Nanobody design against a Hoyosellaceae thioredoxin

The surface around the redox-active cysteines of a thioredoxin mixes greasy side chains with exposed backbone and nearby charge. A binder has to cover the nonpolar parts without stranding polar groups that would otherwise bond to water. Here the target is a thioredoxin from Hoyosellaceae and the binder is a 116-residue nanobody.

Target sequence: MPAIAQVGNSDFWTKVRDSEAAAIVEFWGPWCGLCRAFTPTLEQFAEDNASQLHVFGVHVGNEPDIAAEYGVTSTPTTLVFHQGKVVRTMKGVRSRAELDAELAEFL

Starting nanobody: QVQLVESGGGLVRTGGSLRLSCAASGSGADINGAKWYRQAPGLQREWIATIYDDGDVEYASSVEGRFTGSRENEETVYLYLNNLEPEDTAVYYCEVVIKRGFKKYWGQGTQVTVSS

The predicted pose of the binder on its target:
């Protein structure tokens, strides 16, 4: 399965905030046990819905300023951006069914 | 300000054991996760273990079965070194990510020397 594309200070604006489609952004870290459990589910969701939305990751240890800008204080935290604004916040793990339901309006 | 101190190194004979400690102190010093590394003279730093925020531990194959990582509490992690060989001689470092702001810190290192 393809890994979730990573964004940081150099490309966050153009890939996330300037995106016409909704951009789903997972804030994660390599120390994060819940992320190890959640990320595979999000990867499959991203692959299944690649024509409708984008999914990116932000490594919070490498990009603490982006995490701070959006008030992310725990991992995993998933933000949904649409038209340059955060329109959803999902803290913690989600099942595939929960992702489908919470993000239905963007599918 | 967070400060990070490794300790527990020393001189030990082949087959011996040591417990390394990595302790964070200062305001907001609670640890999210930690990694242990070691560096022998003239070599690149080698990853040896990751202690995840949920207490699970992943090991490099070179130390699996001999080394055990654990969390003592929110501020301290350990690395137990068992069945030490001369090839384990190195400076051992911990890298932690603290909960506040996800900031990374490295310790100054603790020397482990294994004599034959």
């Amino acid at each position: 399965m393809p890994a979730i594309a990573q964004v940081g200070n150099s490309d966050f604006w153009t890939k996330v905030r300037d995106s016409e489609a909704a951009a789903i952004v997972e804030f994660w870290g390599p120390w994060c046990g819940l992320c190890r459990a959640f990320t595979p589910t999000l990867e499959q969701f991203a692959e299944d819905n690649a024509s409708q939305l984008h999914v990116f990751g932000v490594h919070v240890g490498n990009e603490p300023d982006i995490a701070a800008e959006y008030g992310v204080t725990s991992t995993p935290t998933t933000l949904v951006f649409h038209q340059g604004k955060v329109v959803r916040t999902m803290k913690g793990v989600r099942s595939r069914a929960e992702l489908d339901a919470e993000l239905a309006e963007f599918l | 300000q967070v400060q990070l101190v490794e300790s527990g190194g020393g001189l030990v004979r082949t087959g011996g054991s040591l417990r390394l400690s990595c302790a964070a102190s200062g305001s907001g010093a609670d640890i999210n996760g930690a990694k242990w590394y070691r560096q022998a003279p003239g070599l690149q730093r080698e990853w040896i273990a990751t202690i995840y925020d949920d207490g699970d531990v992943e090991y490099a194959s070179s130390v699996e079965g001999r080394f055990t990582g654990s969390r003592e509490n929110e501020e301290t992690v350990y690395l137990y070194l068992n069945n030490l060989e001369p090839e384990d001689t190195a400076v051992y470092y911990c890298e932690v990510v603290i909960k506040r702001g996800f900031k990374k810190y490295w310790g100054q290192g603790t020397q482990v020397t294994v004599s034959s």

All structures and outcomes are computed by comparing predicted interfaces, and none is measured. Numbering runs sequentially along each chain, with no antibody scheme. Each step changes the incumbent, the best binder so far.

Step 1. In terms of binding the target, p.Asn32Val with p.Glu58Lys presumably makes the binder superior to the starting design. The start has no reliable placement on the target, whereas Val32 in CDR1 now rests against target Trp31, a natural pairing of nonpolar groups. Lys58 in CDR2 lies near target Arg36, where like charges should if anything repel. Neither change is tested alone, and both carry forward.

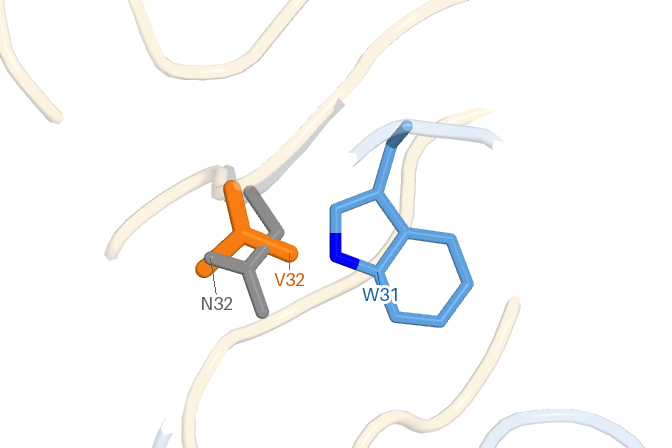
Close-up of p.Asn32Val beside target Trp31, with the old side chain gray, the new one orange and the target's residues blue. Dashes in these pictures mark polar contacts in a single prediction; the text follows the consensus of the predictions, so the two can differ.

Step 2. Computationally, the binder carrying p.Phe102Trp in CDR3 binds comparably to the incumbent. Phe102 touches target Trp31, Val60, Ala67, Thr73 and Thr75. The larger indole keeps Val60 and the threonines and reaches Ser74, but gives up Trp31 and Ala67. This looks like an even trade, and Phe102 stays.

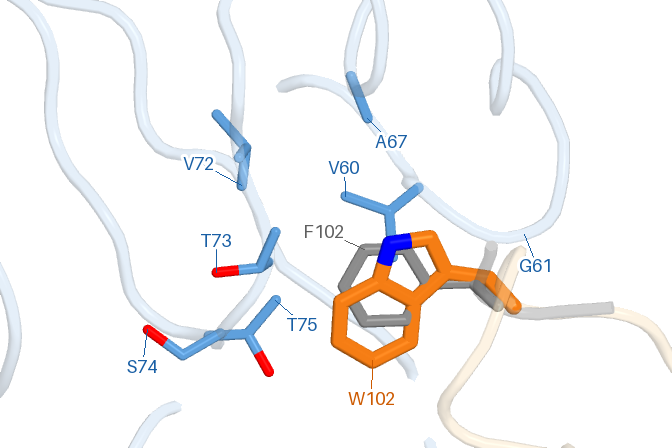
Close-up of p.Phe102Trp with target Val60, Gly61, Ala67 and Val72 through Thr75.

Step 3. The prediction for p.Val32Ile with p.Gly33Tyr is a probable loss in affinity. In the incumbent, binder Val32 leans on target Trp31 and binder Gly33 just grazes it. With both CDR1 residues enlarged, the nanobody cannot be placed with confidence. Crowding beside the indole is a plausible cause, and the pair is dropped.

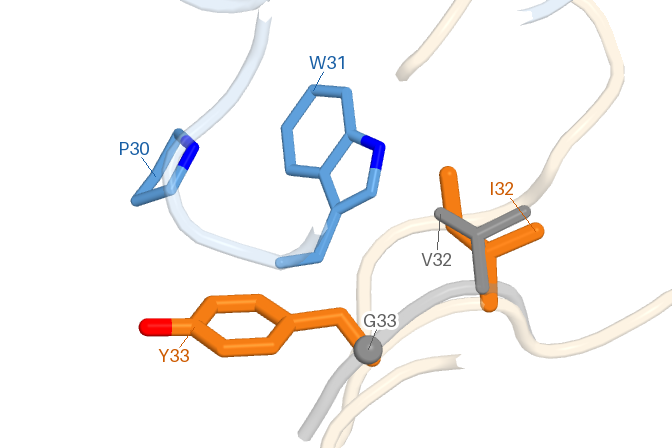
Close-up of p.Gly33Tyr and p.Val32Ile with target Pro30 and Trp31.

Step 4. Under p.Tyr52His with p.Asp53Glu, both in CDR2, predicted binding is much worse. Binder Tyr52 lies against target Trp31 and Arg36. Binder Asp53 touches target Cys32, makes a backbone-to-backbone hydrogen bond with Trp31 and bonds to the backbone of target Gly33. The variant has no dependable binding mode, perhaps because a smaller ring and a longer acid disturb this close fit. Neither is kept.

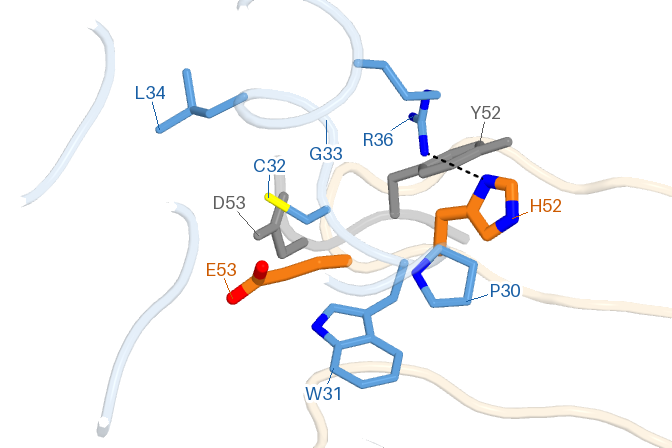
Close-up of p.Tyr52His and p.Asp53Glu with target Pro30 through Leu34 and Arg36.

Step 5. With p.Lys35Leu and p.Phe102Trp, the binder is predicted to be superior to the incumbent. Lys35 in CDR1 has no lasting contact, while Leu35 meets the nonpolar ring of target Pro30. Trp102 again swaps target Ala67 for Ser74, but now retains Trp31 and hydrogen-bonds to the Val72 backbone. Binder Tyr52 also reaches target Cys32, and binder Lys104 touches target Gly61 and bonds to Asn62. Since Trp102 alone makes no difference in step 2, the gain probably comes from the leucine or from the combination. Both carry forward.

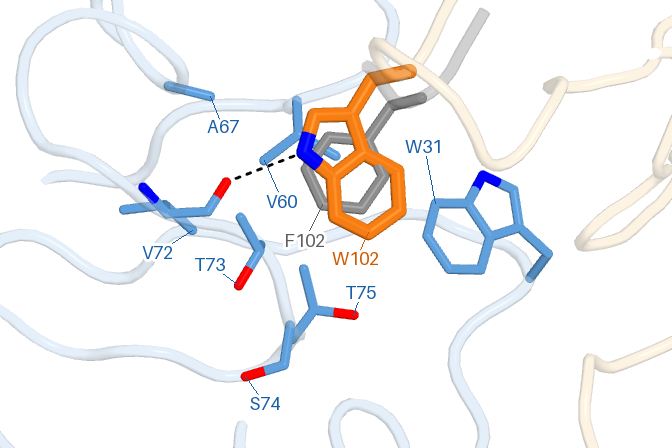
Close-up of p.Phe102Trp with target Trp31, Val60, Ala67 and Val72 through Thr75.

Step 6. Computationally, the binder carrying p.Val97Thr in CDR3 binds far more favorably than the incumbent. Valine only touches target Trp31. Threonine, nearly the same shape, keeps that contact and adds a hydrogen bond, and binder Leu35 now reaches Trp31 too. A likely reason for the gain is that the hydroxyl gives the indole NH a partner as the ring is covered. Thr97 joins the incumbent.

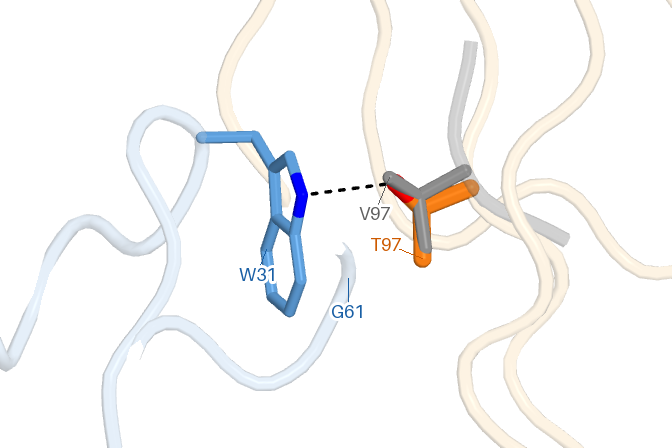
Close-up of p.Val97Thr with target Trp31 and Gly61.

Step 7. The modelled verdict on p.Val32Met with p.Tyr52Phe is a probable drop in affinity. Binder Met32 touches target Trp31 as valine does. Binder Phe52 keeps target Trp31, Cys32 and Arg36 but loses Gly33, while binder Trp102 picks up target Pro64. The missing hydroxyl or the more flexible methionine could be responsible, and both are set aside.

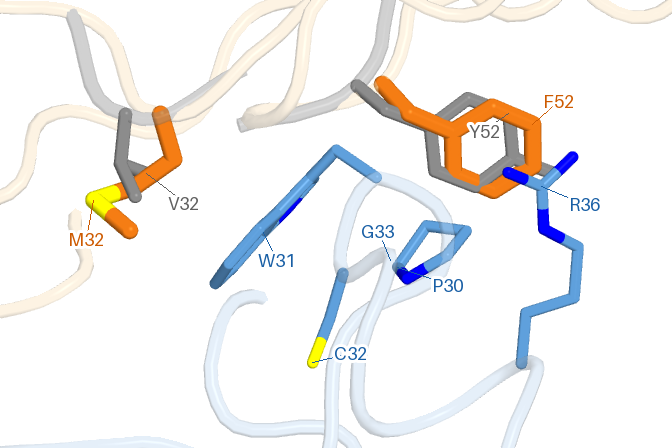
Close-up of p.Tyr52Phe and p.Val32Met with target Pro30 through Gly33 and Arg36.

Step 8. Under p.Asp53Thr, binding is predicted to be worse. The backbone bond to target Trp31 survives, but the bond to the target Gly33 backbone goes, along with the close fit against Trp31 and Cys32. Binder Leu35 also loses Trp31. Target Gly33 sits at the start of a helix, where free backbone NH groups typically welcome a carboxylate, which may explain the preference. Asp53 stays.

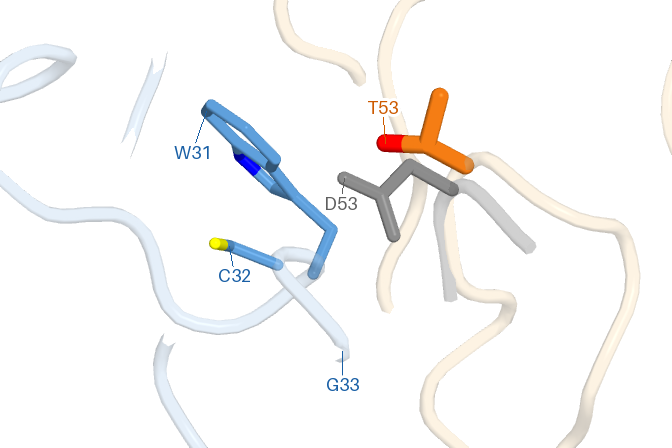
Close-up of p.Asp53Thr with target Trp31, Cys32 and Gly33.

Step 9. As a partner for the target, the binder with p.Leu35Phe and p.Thr50His is expected to be far inferior to the incumbent. In CDR2, Thr50 only skims target Pro30 and Trp31, whereas His50 presses on Pro30 and bonds to its backbone. Binder Phe35 keeps Pro30 but loses Trp31. The Thr97 bond to Trp31 disappears, as do the contacts of binder Tyr52 with target Gly33 and binder Lys104 with target Gly61. The added rings may shift the interface by more than a new bond can repay. Neither is adopted.

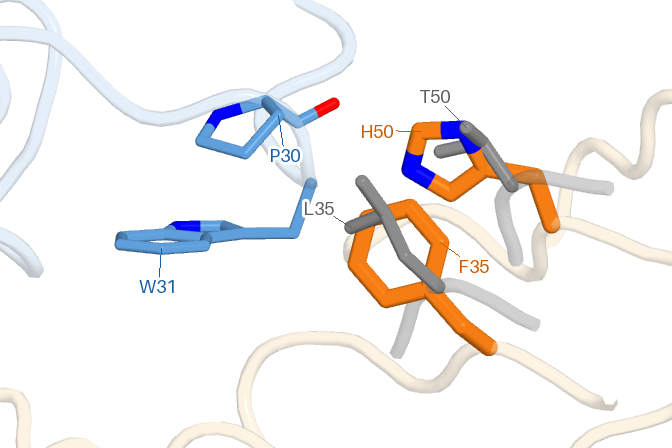
Close-up of p.Thr50His and p.Leu35Phe with target Pro30 and Trp31.

Step 10. In the calculations, the binder carrying p.Leu35Lys and p.Asp56Gly compares very unfavorably with the incumbent. Lys35 hardly reaches target Pro30 and leaves Trp31, and glycine removes the CDR2 salt bridge from Asp56 to target Arg36. Binder Tyr52 loses target Cys32, and the hydrogen bonds from Thr97 to target Trp31 and from Trp102 to target Val72 vanish. Nonpolar contact and charge pairing go together, so their shares are unknown. The incumbent stands.

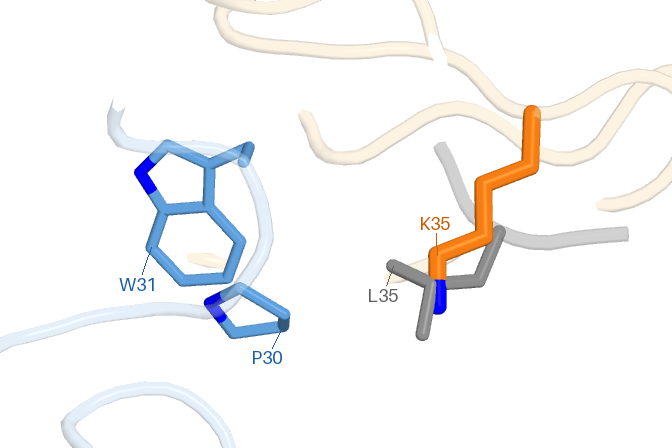
Close-up of p.Leu35Lys with target Pro30 and Trp31.

Step 11. The computed reading of p.Tyr52Arg with p.Lys99Trp is a probable large loss in affinity. Binder Tyr52 spans target Trp31, Cys32, Gly33 and Arg36, while Lys99 in CDR3 merely brushes target Thr73. The variant's position on the target is uncertain. Arginine could be repelled by Arg36, or the new indole could lack room. Both are discarded.

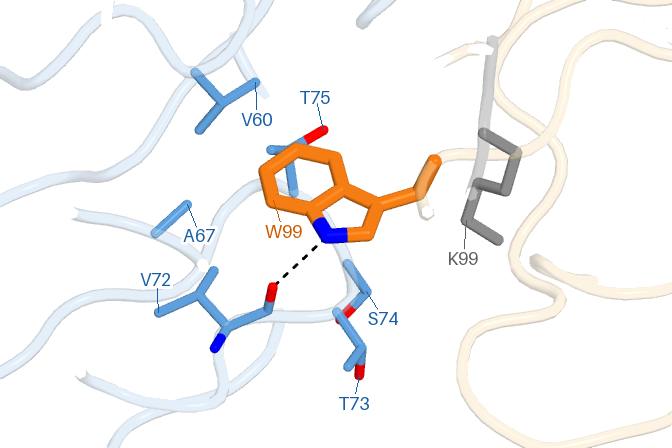
Close-up of p.Lys99Trp with target Val60, Ala67 and Val72 through Thr75.

Step 12. Under p.Asp53Val, modelled binding is much worse. As with threonine, only the backbone bond to target Trp31 remains at this position, and binder Leu35 loses Trp31. Binder Tyr52 gains a hydrogen bond to target Arg36, which does not make up the deficit. Valine may fare worse than threonine because it offers nothing polar to the nearby target backbone. Asp53 is retained.

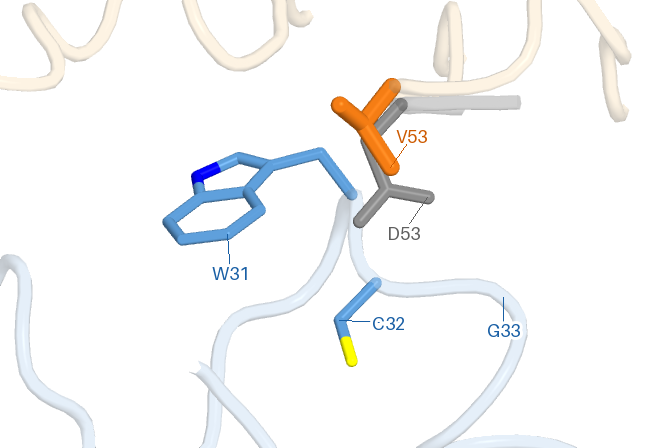
Close-up of p.Asp53Val with target Trp31, Cys32 and Gly33.

Step 13. For binding the target, p.Tyr52Ile with p.Asp56Tyr presumably leaves the binder inferior to the incumbent. Ile52 touches target Trp31 and Arg36 but misses Cys32 and Gly33. Tyr56 lies against Arg36 without the charge needed for a salt bridge. Binder Leu35 and Asp53 also stop pressing on Trp31, suggesting a looser fit overall. The pair goes no further.

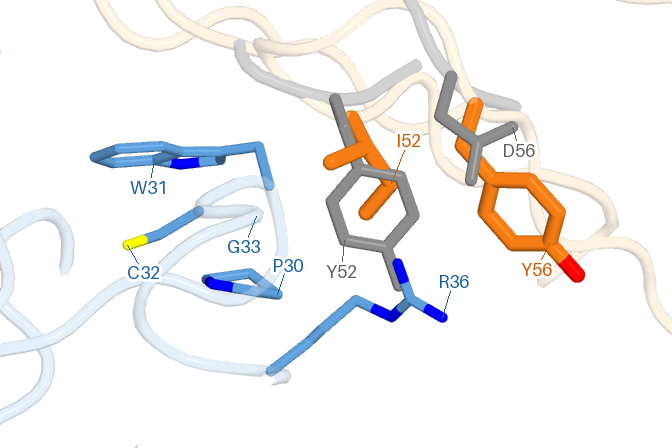
Close-up of p.Tyr52Ile and p.Asp56Tyr with target Pro30 through Gly33 and Arg36.

Step 14. Computationally, the binder carrying p.Gly33Val binds far less favorably than the incumbent. Binder Gly33 has only a glancing contact with target Trp31, yet valine here leaves no trustworthy arrangement of the complex. As with the tyrosine in step 3, there may be no space for a side chain, or CDR1 may need the backbone freedom of glycine. The glycine stays.

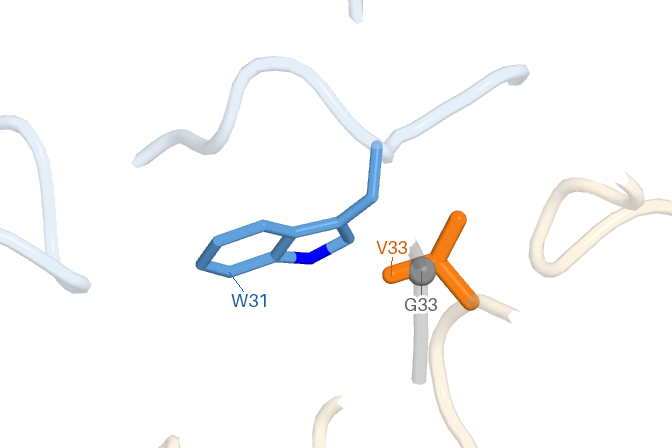
Close-up of p.Gly33Val with target Trp31.

Step 15. The prediction for p.Leu35Val is a probable steep fall in affinity. Leucine touches both target Pro30 and Trp31, while the shorter valine reaches only Pro30. Being nonpolar appears insufficient here. Phenylalanine and lysine also miss Trp31, which points to leucine's particular length and shape. Leu35 remains.

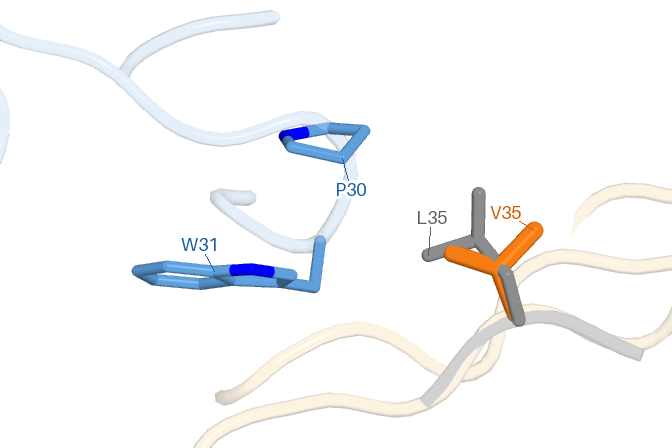
Close-up of p.Leu35Val with target Pro30 and Trp31.

Step 16. Under p.Asp53Tyr with p.Trp102Ser, expected binding is far worse. The incumbent uses Asp53 against target Trp31 through Gly33, and Trp102 against target Trp31, Val60 and Val72 through Thr75. The variant cannot be confidently positioned. Tyrosine lacks the carboxylate and serine is too small to cover the same surface, so either could account for this. Neither is kept.

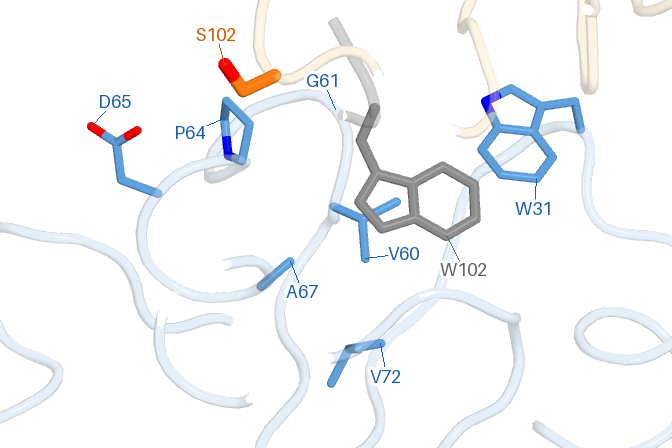
Close-up of p.Trp102Ser, with the variant laid onto the earlier design's pose, showing target Trp31, Val60, Gly61, Pro64, Asp65, Ala67 and Val72.

Step 17. With p.Tyr52Trp and p.Trp102Phe, the binder is predicted to be much inferior to the incumbent. Trp52 touches the same target residues as tyrosine. Phe102 keeps the indole's nonpolar contacts and adds target Ala67, but cannot donate the hydrogen bond to the Val72 backbone. Binder Leu35 loses both target Pro30 and Trp31. That separation and the missing bond may explain the result, though neither change is isolated. The incumbent holds.

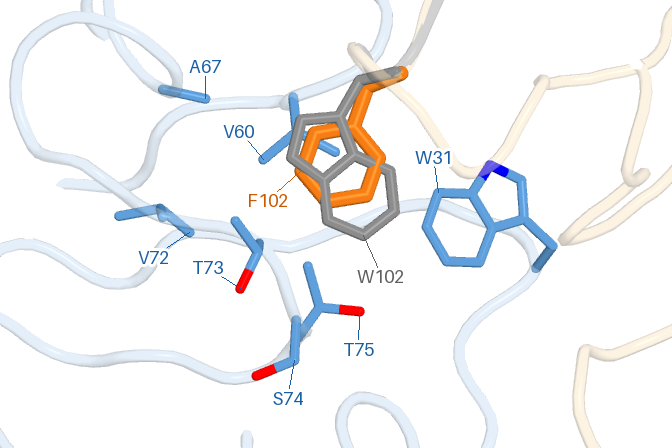
Close-up of p.Trp102Phe with target Trp31, Val60, Ala67 and Val72 through Thr75.

Step 18. Computationally, the binder carrying p.Tyr52Ile alone compares unfavorably with the incumbent. As in step 13, isoleucine misses target Cys32 and Gly33, and binder Leu35 and Asp53 ease away from target Trp31. The salt bridge to target Arg36 also breaks even though binder Asp56 is still present. The tyrosine therefore seems to hold its neighbors in position, and it stays.

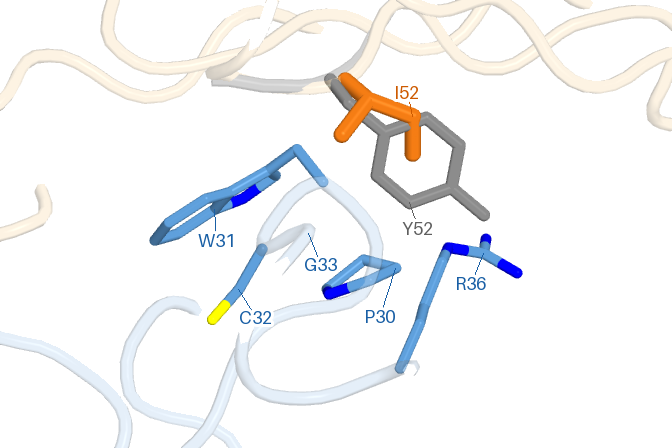
Close-up of p.Tyr52Ile with target Pro30 through Gly33 and Arg36.

Step 19. The modelled outcome of p.Val32Asn with p.Leu35Lys is a probable major loss in affinity. Restoring these starting residues puts polar side chains where Val32 and Leu35 meet target Trp31 and Pro30. No reliable complex emerges, even with binder Thr97 and Trp102 in place, suggesting that CDR3 needs this nonpolar support from CDR1. The reversions are not kept.

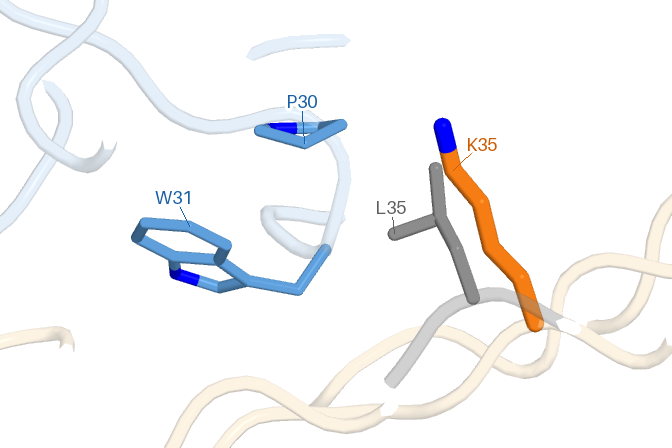
Close-up of p.Leu35Lys with target Pro30 and Trp31.

The best design overall is the one from step 6, carrying p.Asn32Val, p.Lys35Leu, p.Glu58Lys, p.Val97Thr and p.Phe102Trp. Its interface is confidently modelled, and its predicted binding is far better than that of the start.

Final nanobody: QVQLVESGGGLVRTGGSLRLSCAASGSGADIVGALWYRQAPGLQREWIATIYDDGDVKYASSVEGRFTGSRENEETVYLYLNNLEPEDTAVYYCEVTIKRGWKKYWGQGTQVTVSS

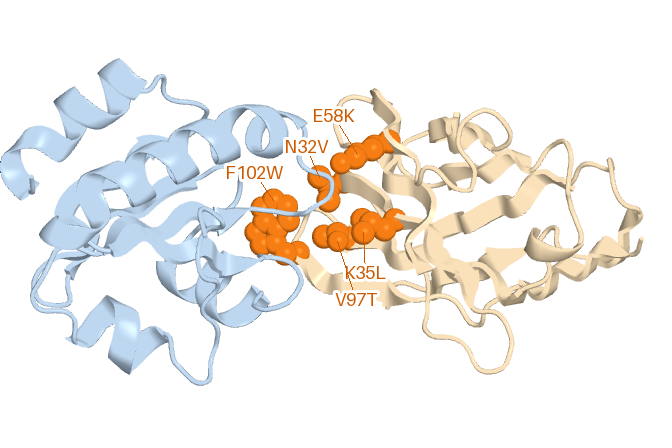
The whole final complex, with the target pale blue, the binder pale orange and the side chains that differ from the start as orange spheres.

The predictions favor a binder built around target Trp31. Binder Val32 and Leu35 give it nonpolar cover, with the leucine also reaching target Pro30, and Thr97 supplies a hydrogen bond from a small side chain. In CDR2, they favor Tyr52 across target Trp31 through Gly33 and Arg36, the short acid Asp53 at the target Gly33 backbone, and Asp56 opposite target Arg36, although Asp56 is never varied alone. In CDR3, Trp102 covers target Val60 and Thr73 through Thr75 and bonds to the Val72 backbone, while Lys104 meets target Gly61 and Asn62. Binder Lys58 has no demonstrated benefit of its own.

The same predictions argue against adding a side chain at binder Gly33, shortening Leu35, or replacing Tyr52 or Asp53 with aliphatic residues. Paired changes also caution against polar residues at binder positions 32 and 35, extra rings beside target Pro30, and a small residue at binder position 102. A new contact is unlikely to pay if it loosens the fit around target Trp31.